The target is a tail protein, and the binder is a nanobody (VHH) of 118 residues. The site is one face of a helix and the loop stretch that follows it.

Target sequence: MINYDFGDAAKALQVRLATFITDNAIDIPVKWYGGSGKFTTPDNSAWMRDTITVLDEIQDPCRWKRTEGFYTIDLFYPDDSGINSMYDTAKQLRVLFENQVFANVKCMNVENNPLPDEKPWLRLQLNINFYTEGM

Starting nanobody: QVQLQESGGGLVQAGGSLRLSCAASGSISSIDYMGWYRQAPGKEREFVAAILWTGWTGYADSVKGRFTISRDNAKNTVYLQMNSLKPEDTAVYYCAVRVGDPYGRSYWGQGTQVTVSS

Computed backbone of the complex, before any changes:
Amino acid sequence: MINYDFGDAAKALQVRLATFITDNAIDIPVKWYGGSGKFTTPDNSAWMRDTITVLDEIQDPCRWKRTEGFYTIDLFYPDDSGINSMYDTAKQLRVLFENQVFANVKCMNVENNPLPDEKPWLRLQLNINFYTEGM
Amino acid sequence: QVQLQESGGGLVQAGGSLRLSCAASGSISSIDYMGWYRQAPGKEREFVAAILWTGWTGYADSVKGRFTISRDNAKNTVYLQMNSLKPEDTAVYYCAVRVGDPYGRSYWGQGTQVTVSS
Repeated sequence: MINYDFGDAAKALQVRLATFITDNAIDIPVKWYGGSGKFTTPDNSAWMRDTITVLDEIQDPCRWKRTEGFYTIDLFYPDDSGINSMYDTAKQLRVLFENQVFANVKCMNVENNPLPDEKPWLRLQLNINFYTEGM
Repeated sequence: QVQLQESGGGLVQAGGSLRLSCAASGSISSIDYMGWYRQAPGKEREFVAAILWTGWTGYADSVKGRFTISRDNAKNTVYLQMNSLKPEDTAVYYCAVRVGDPYGRSYWGQGTQVTVSS
């Protein structure tokens, strides 16, 4: 049975990001979706936030199910010096997810959303379109 | 600072089992990620298995079904149960831990040797 559960998709997406940043020594704190503790934003340094949104669940009686959603990563970098590093990180994350298949999650395009900065940080949001499906 | 203490490596015959442990100590408010990596002589370090704060796990394809990662939250300790060992599993195994607060830092153990004899 192909995995169509939202929790399984969230699991795979977060494990993939966490593994990548650990393996590459990207020492940028992450406010994790579903995290259990308070998150303290750093002073004058970069941080990230992830969010998982379910858009559609197609419920086929007994046969086929499809779950679609976005995995959203907000990058926050210092507004006085962080812009090149922010875009370098965003490029790495796009390569990590765009058009990749893992753990029965199929990531499609990655979109940059032009959202307002959150002072004192620059903000760049990546939206990773994904789906899972199975019978 | 966080310090990692790895244990459980050794010599084992093919088809055998080993259990690795990695205990994290120091000033730790939270742990986001605990994982195992390995490096064979002349090869690049590779991902083996990881477990998140939520208990969610991930595995490299080469070990899926044979290795099981688990953690004890009270002890800040991660375990890797390695079953059905093959000579190809021979490597130095490294523990990696990511602390989520205050700095989002990754810490690495010194490694423990696992040798699987044919």

Residues are numbered sequentially along each chain, not by an antibody scheme. All structures and outcomes here are computed, and none is measured in an experiment.

At the start, the nanobody's CDR2 lies against the target helix from Ala10 to Val15. Tyr33 of CDR1 and framework residues Tyr37, Arg45 and Phe47 cover the helix's far end, from target Ala18 to Asp23, while CDR3 meets the loop around target Asp27. Each design is made from, and compared with, the best so far, called the parent sequence.

## Design 1

Q: What does S106N do in CDR3?

A: It underperforms the parent sequence in silico by a wide margin. Ser106 hydrogen-bonds through its backbone to target Asp27, but with asparagine no reliable binding pose is predicted. Asparagine has the same backbone, so the trouble may be limited room for its larger side chain.

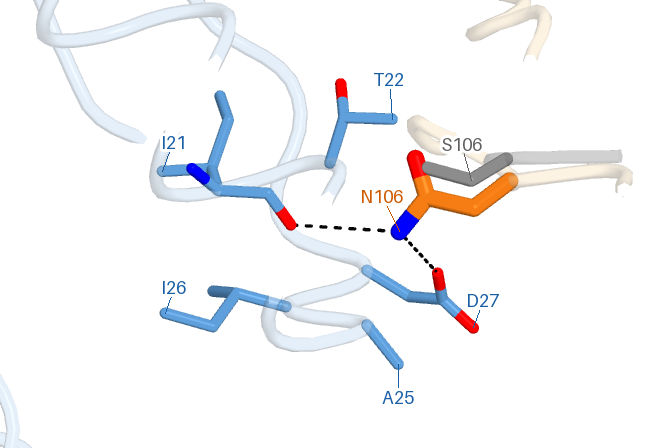
S106N near target Thr22, Ile26 and Asp27, with the old side chain gray, the new one orange and target residues blue. Here and below, any dashes link polar atoms that lie close in one sampled model; some don't hold up in repeat predictions, and the text doesn't count them.

## Design 2

Q: How does L52S + G58T + R98D fare?

A: This design underperforms badly in silico, and its placement becomes uncertain. In the parent, Leu52 rests on target Gln14 and Val15, and Gly58 grazes Val15. Arg98 lies against target Ile21 and hydrogen-bonds to the backbone of Ile26 and Ile28. Aspartate cannot donate such bonds and serine offers less nonpolar surface than leucine, so either could be responsible.

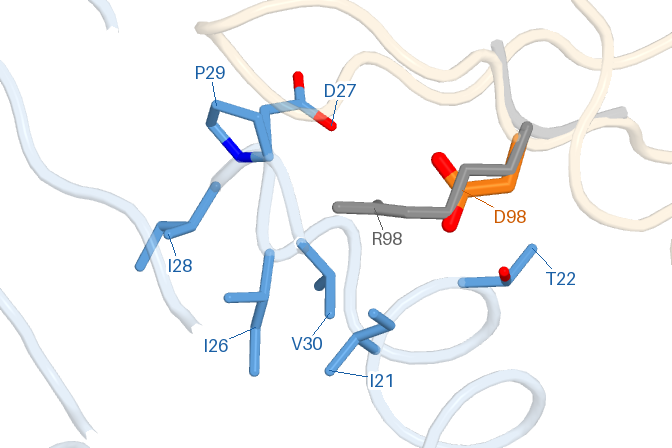
R98D overlaid on the parent's pose, near target Ile21, Ile26 and Ile28.

## Design 3

Q: What follows from Y33W + W56Y + R105A, one change in each CDR?

A: The result underperforms heavily in silico, with no dependable pose. Tyr33 had covered target Ala18, Thr19 and Thr22 and hydrogen-bonded to Thr19. Trp56 had leaned on target Ala10 and Lys11, while Arg105 only brushed Asp27. Tryptophan at position 33 is bulkier and lacks the hydroxyl, a plausible cause that this combination cannot isolate.

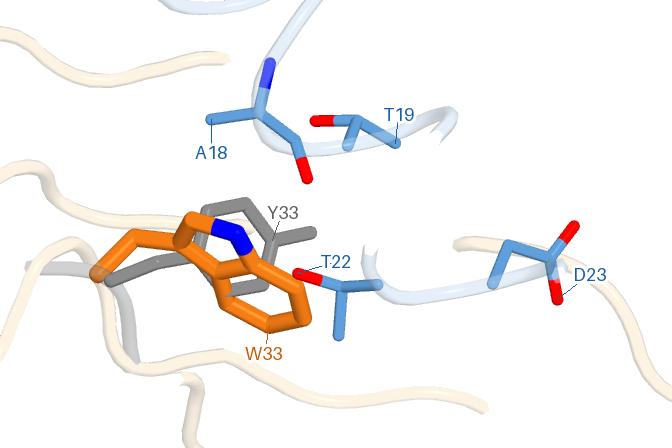
Y33W overlaid on the parent's pose, beside target Ala18, Thr19 and Thr22.

## Design 4

Q: Where does Y33L + D101P lead?

A: It greatly underperforms in silico, and the complex cannot be modelled with confidence. Leucine keeps position 33 hydrophobic but gives up the ring and the hydrogen bond to target Thr19. Asp101 scarcely reached target Thr40, though a proline there could reshape CDR3.

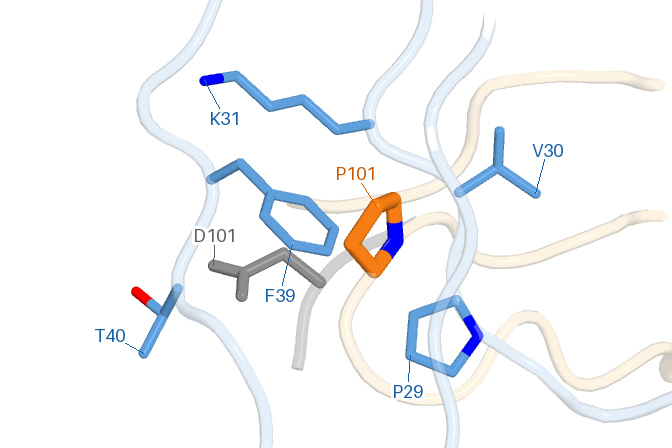
D101P overlaid on the parent's pose, near target Pro29, Phe39 and Thr40.

## Design 5

Q: What is the effect of T54N in CDR2?

A: It outperforms the parent in silico and is carried forward. Thr54 had no consistent contact with the target, whereas Asn54 just reaches target Gln14. An amide suits that polar neighbor, though so light a contact does not fully explain the gain.

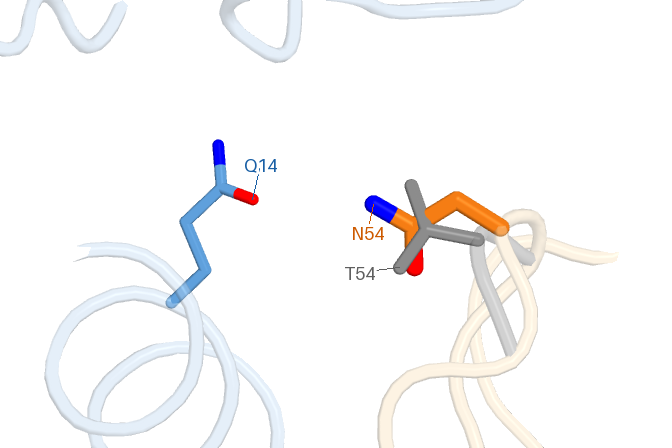
T54N beside target Gln14.

## Design 6

Q: How does Y33L + G104N compare with the new parent?

A: In silico it underperforms severely, without a trustworthy pose. Tyr33's hold on the target helix is again removed. Gly104 sat lightly against target Ile26 through Pro29, where an added side chain might crowd the loop, so both changes are suspects.

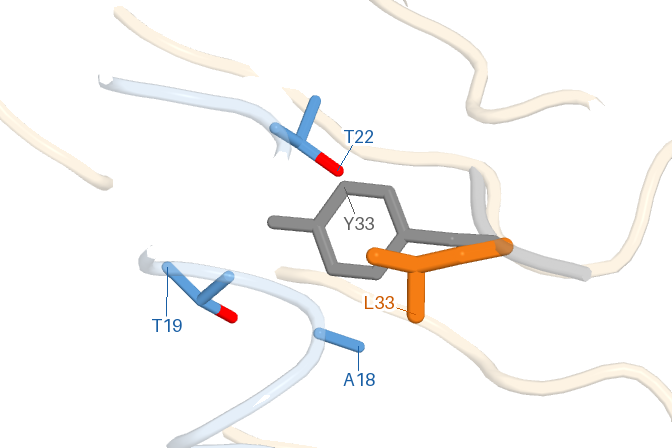
Y33L overlaid on the parent's pose, beside target Ala18, Thr19 and Thr22.

## Design 7

Q: What comes of W53L + W56Y + S106R?

A: The design underperforms sharply in silico and has no settled pose. In this parent, Trp53 contacts target Trp32 and Gly35, Trp56 contacts target Ala10 and Lys11, and Ser106 bonds to target Asp27 through both backbone and side chain. Leucine removes an aromatic surface, and arginine may be too large for position 106 despite the acidic neighbor. Their effects cannot be separated from that of Tyr56.

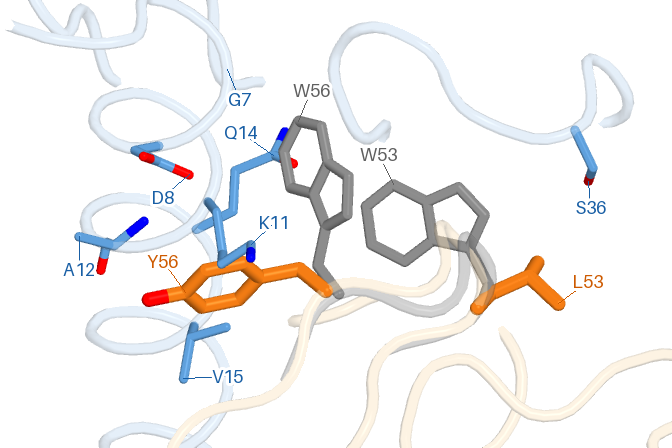
W56Y + W53L overlaid on the parent's pose, near target Lys11, Gln14 and Val15.

## Design 8

Q: How does G58L + Y103F turn out?

A: It underperforms in silico. Leu58 presses on target Val15, which glycine only skimmed, and Phe103 keeps tyrosine's faint contacts with target Asp27 to Pro29 while brushing Ser45. Elsewhere, Trp53 gains contact with target Gly34, but Tyr37 loses a hydrogen bond to the backbone of target Thr19. The added bulk may shift the nanobody along the helix.

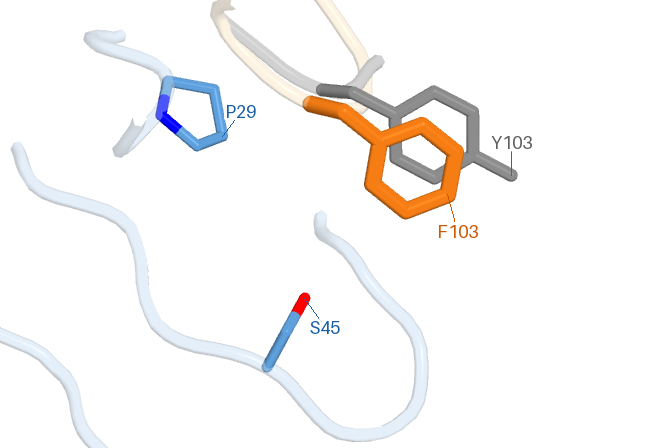
Y103F near target Pro29 and Ser45.

## Design 9

Q: What happens with D32E + D101T?

A: The pair outperforms the parent in silico, and both changes are kept. The nanobody's Glu32 retains aspartate's hydrogen bond to target Trp32 and, being one carbon longer, also lies against that residue. Thr101 trades a hydrogen bond to the backbone of target Thr40 for a slight touch on Lys38. Tyr37 and Ser106 also settle against target Thr19 and Thr22, respectively. Closer packing probably helps, but neither change is tested alone.

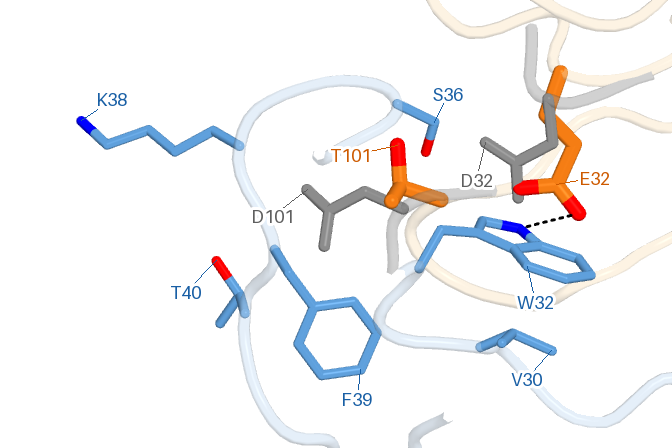
D32E + D101T near target Trp32, Lys38 and Thr40.

## Design 10

Q: What does E32D + R98G do to this parent?

A: It underperforms by a long way in silico, leaving the pose unresolved. Glycine strips away the Arg98 side chain that met target Ile21 and the loop backbone, while position 32 loses its extra reach toward target Trp32. Earlier parents docked with Asp32, which makes the missing arginine the likelier cause.

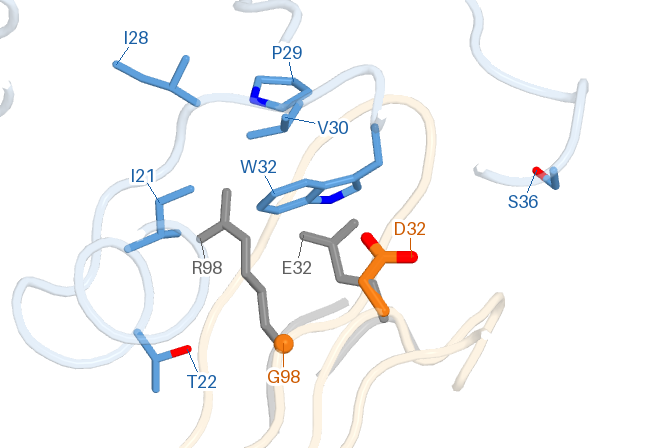
R98G + E32D near target Ile21, Ile28 and Trp32.

## Design 11

Q: What is the outcome of Y33L + T57I + G104R?

A: This combination strongly underperforms in silico, with no credible pose. Thr57 had only grazed target Lys11 and Val15, and Gly104 the loop from target Asp27 to Pro29. Tyr33's packing and hydrogen bond are the clearest loss, although arginine in place of a glycine could also disturb CDR3.

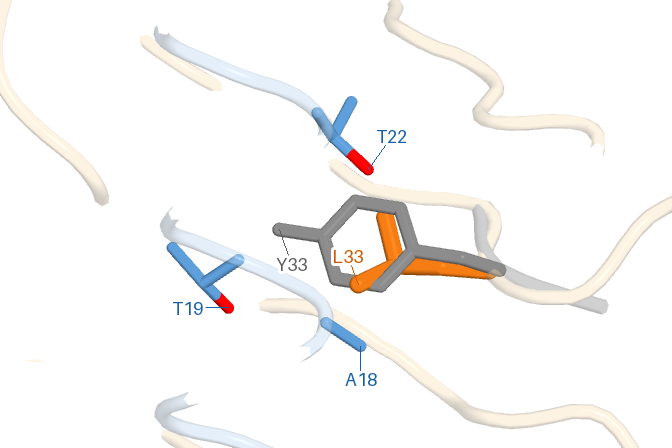
Y33L overlaid on the parent's pose, beside target Ala18, Thr19 and Thr22.

## Design 12

Q: How about E32D + W56Y + P102V?

A: It markedly underperforms in silico, though a pose is still predicted. Asp32 keeps the hydrogen bond to target Trp32 but loses the packing. Tyr56 meets target Ala10 and Lys11 as tryptophan did, and Val102 rests on target Pro42 where proline had brushed Pro29. These modest differences do not account for so large a drop.

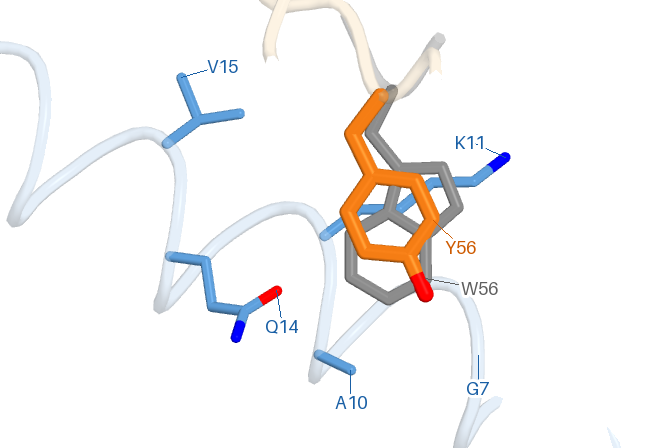
W56Y near target Ala10, Lys11 and Gln14.

## Design 13

Q: What results from L52I + W56G + S106A?

A: This design outperforms in silico and becomes the parent sequence. Ile52 keeps leucine's contacts with target Gln14 and Val15. Gly56 gives up tryptophan's packing and only skims target Lys11 and Val15, while Ala106 sits more lightly on target Thr22, and Tyr37 no longer packs against target Thr19. However, Asn54 now lies against target Lys11 and hydrogen-bonds to Gln14. Removing the large ring may let CDR2 settle closer, though the three changes share the credit.

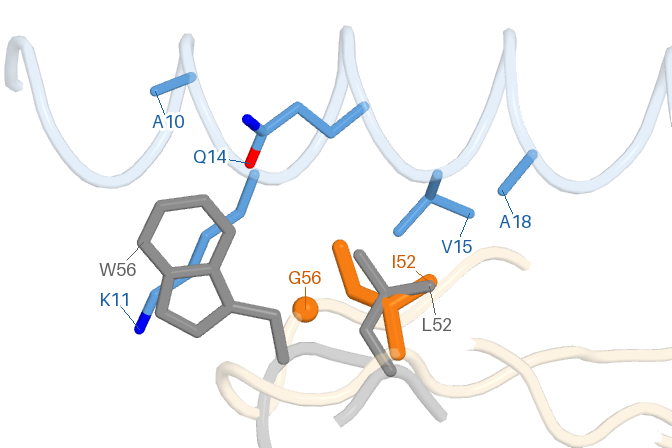
L52I + W56G near target Lys11, Gln14 and Val15.

## Design 14

Q: What does T101D + P102G do in CDR3?

A: It roughly matches the parent in silico and is not kept. Neither residue at position 101 holds a steady contact, and Gly102 adds only glancing ones with target Thr40 and Pro42 to that with Pro29. Tyr37 gains packing on target Thr22 while Arg98 loses its bond to target Ile26, effects that may offset each other.

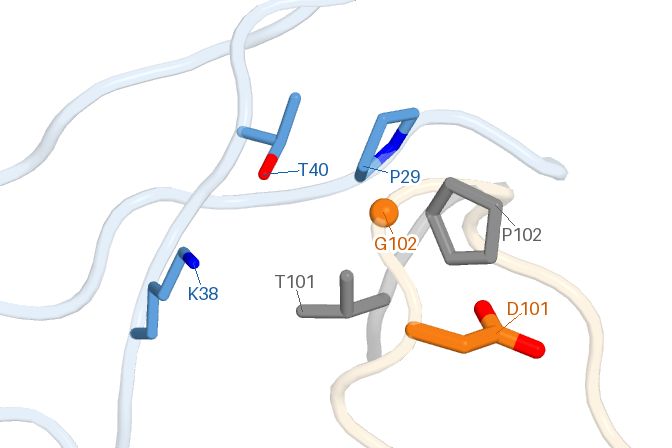
P102G + T101D near target Pro29, Lys38 and Thr40.

## Design 15

Q: Where does Y103R + A106S land?

A: In silico it performs about level with the parent, which stays. Arg103 exchanges tyrosine's light loop contacts for a hydrogen bond to target Ser45. Ser106 again rests on target Thr22, and the Asn54 backbone bonds to target Lys11. The new bonds bring no net gain, perhaps because exposed polar groups are equally well served by water.

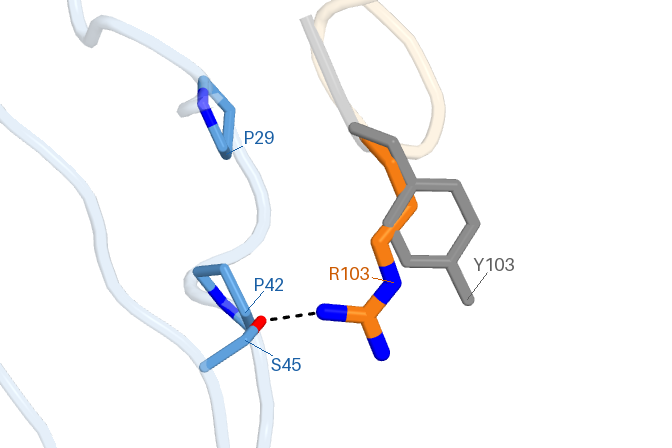
Y103R near target Pro29, Pro42 and Ser45.

## Design 16

Q: How does G56A + T57I + P102E do?

A: It underperforms in silico. Ala56 now packs against target Lys11, and Asn54 stops doing so. Ile57 grazes target Val15 just as threonine did, and Glu102 adds only faint contacts with target Thr40 and Pro42. Alanine's methyl group may displace Asn54, but the other changes could contribute.

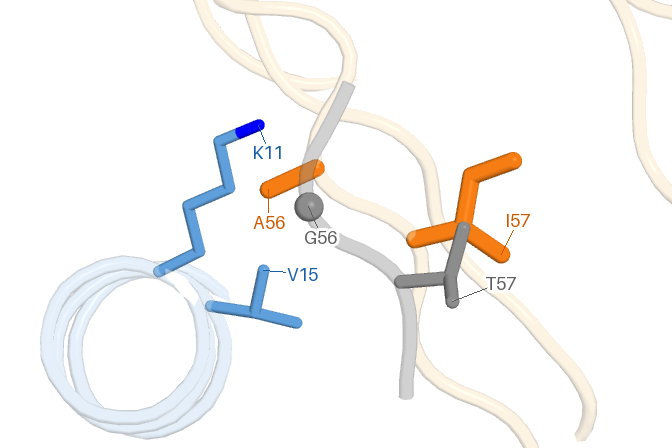
G56A + T57I beside target Lys11 and Val15.

## What the target wants

The best overall is design 13, which carries D32E + L52I + T54N + W56G + D101T + S106A. It far outperforms the starting nanobody in silico, and its interface is predicted with confidence.

Final nanobody: QVQLQESGGGLVQAGGSLRLSCAASGSISSIEYMGWYRQAPGKEREFVAAIIWNGGTGYADSVKGRFTISRDNAKNTVYLQMNSLKPEDTAVYYCAVRVGTPYGRAYWGQGTQVTVSS

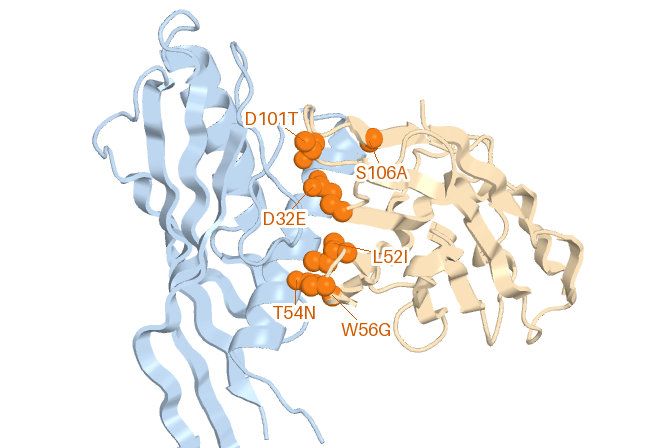
The final complex, with the target pale blue, the nanobody pale orange and side chains that differ from the start as orange spheres.

The predictions favor keeping the nanobody's Tyr33 on the target helix and Arg98 against the target loop's backbone. Every design replacing either loses its pose, although always alongside other changes. Framework Tyr37, Phe47 and Arg45, which forms a salt bridge with target Asp23, also carry the interface but are never varied.

In CDR2, the predictions favor leucine or isoleucine at 52 over target Val15, tryptophan at 53 against target Trp32, and asparagine at 54 for target Gln14, apparently helped by glycine at 56. Glutamate appears to suit binder position 32, and small serine or alanine suits 106. Positions 101 to 103 look more tolerant, with little to gain.

They disfavor asparagine at 106 and, less certainly, tyrosine at 56 or side chains added at Gly58 and Gly104. Extra contacts alone do not improve predicted binding, especially when existing ones are lost in exchange.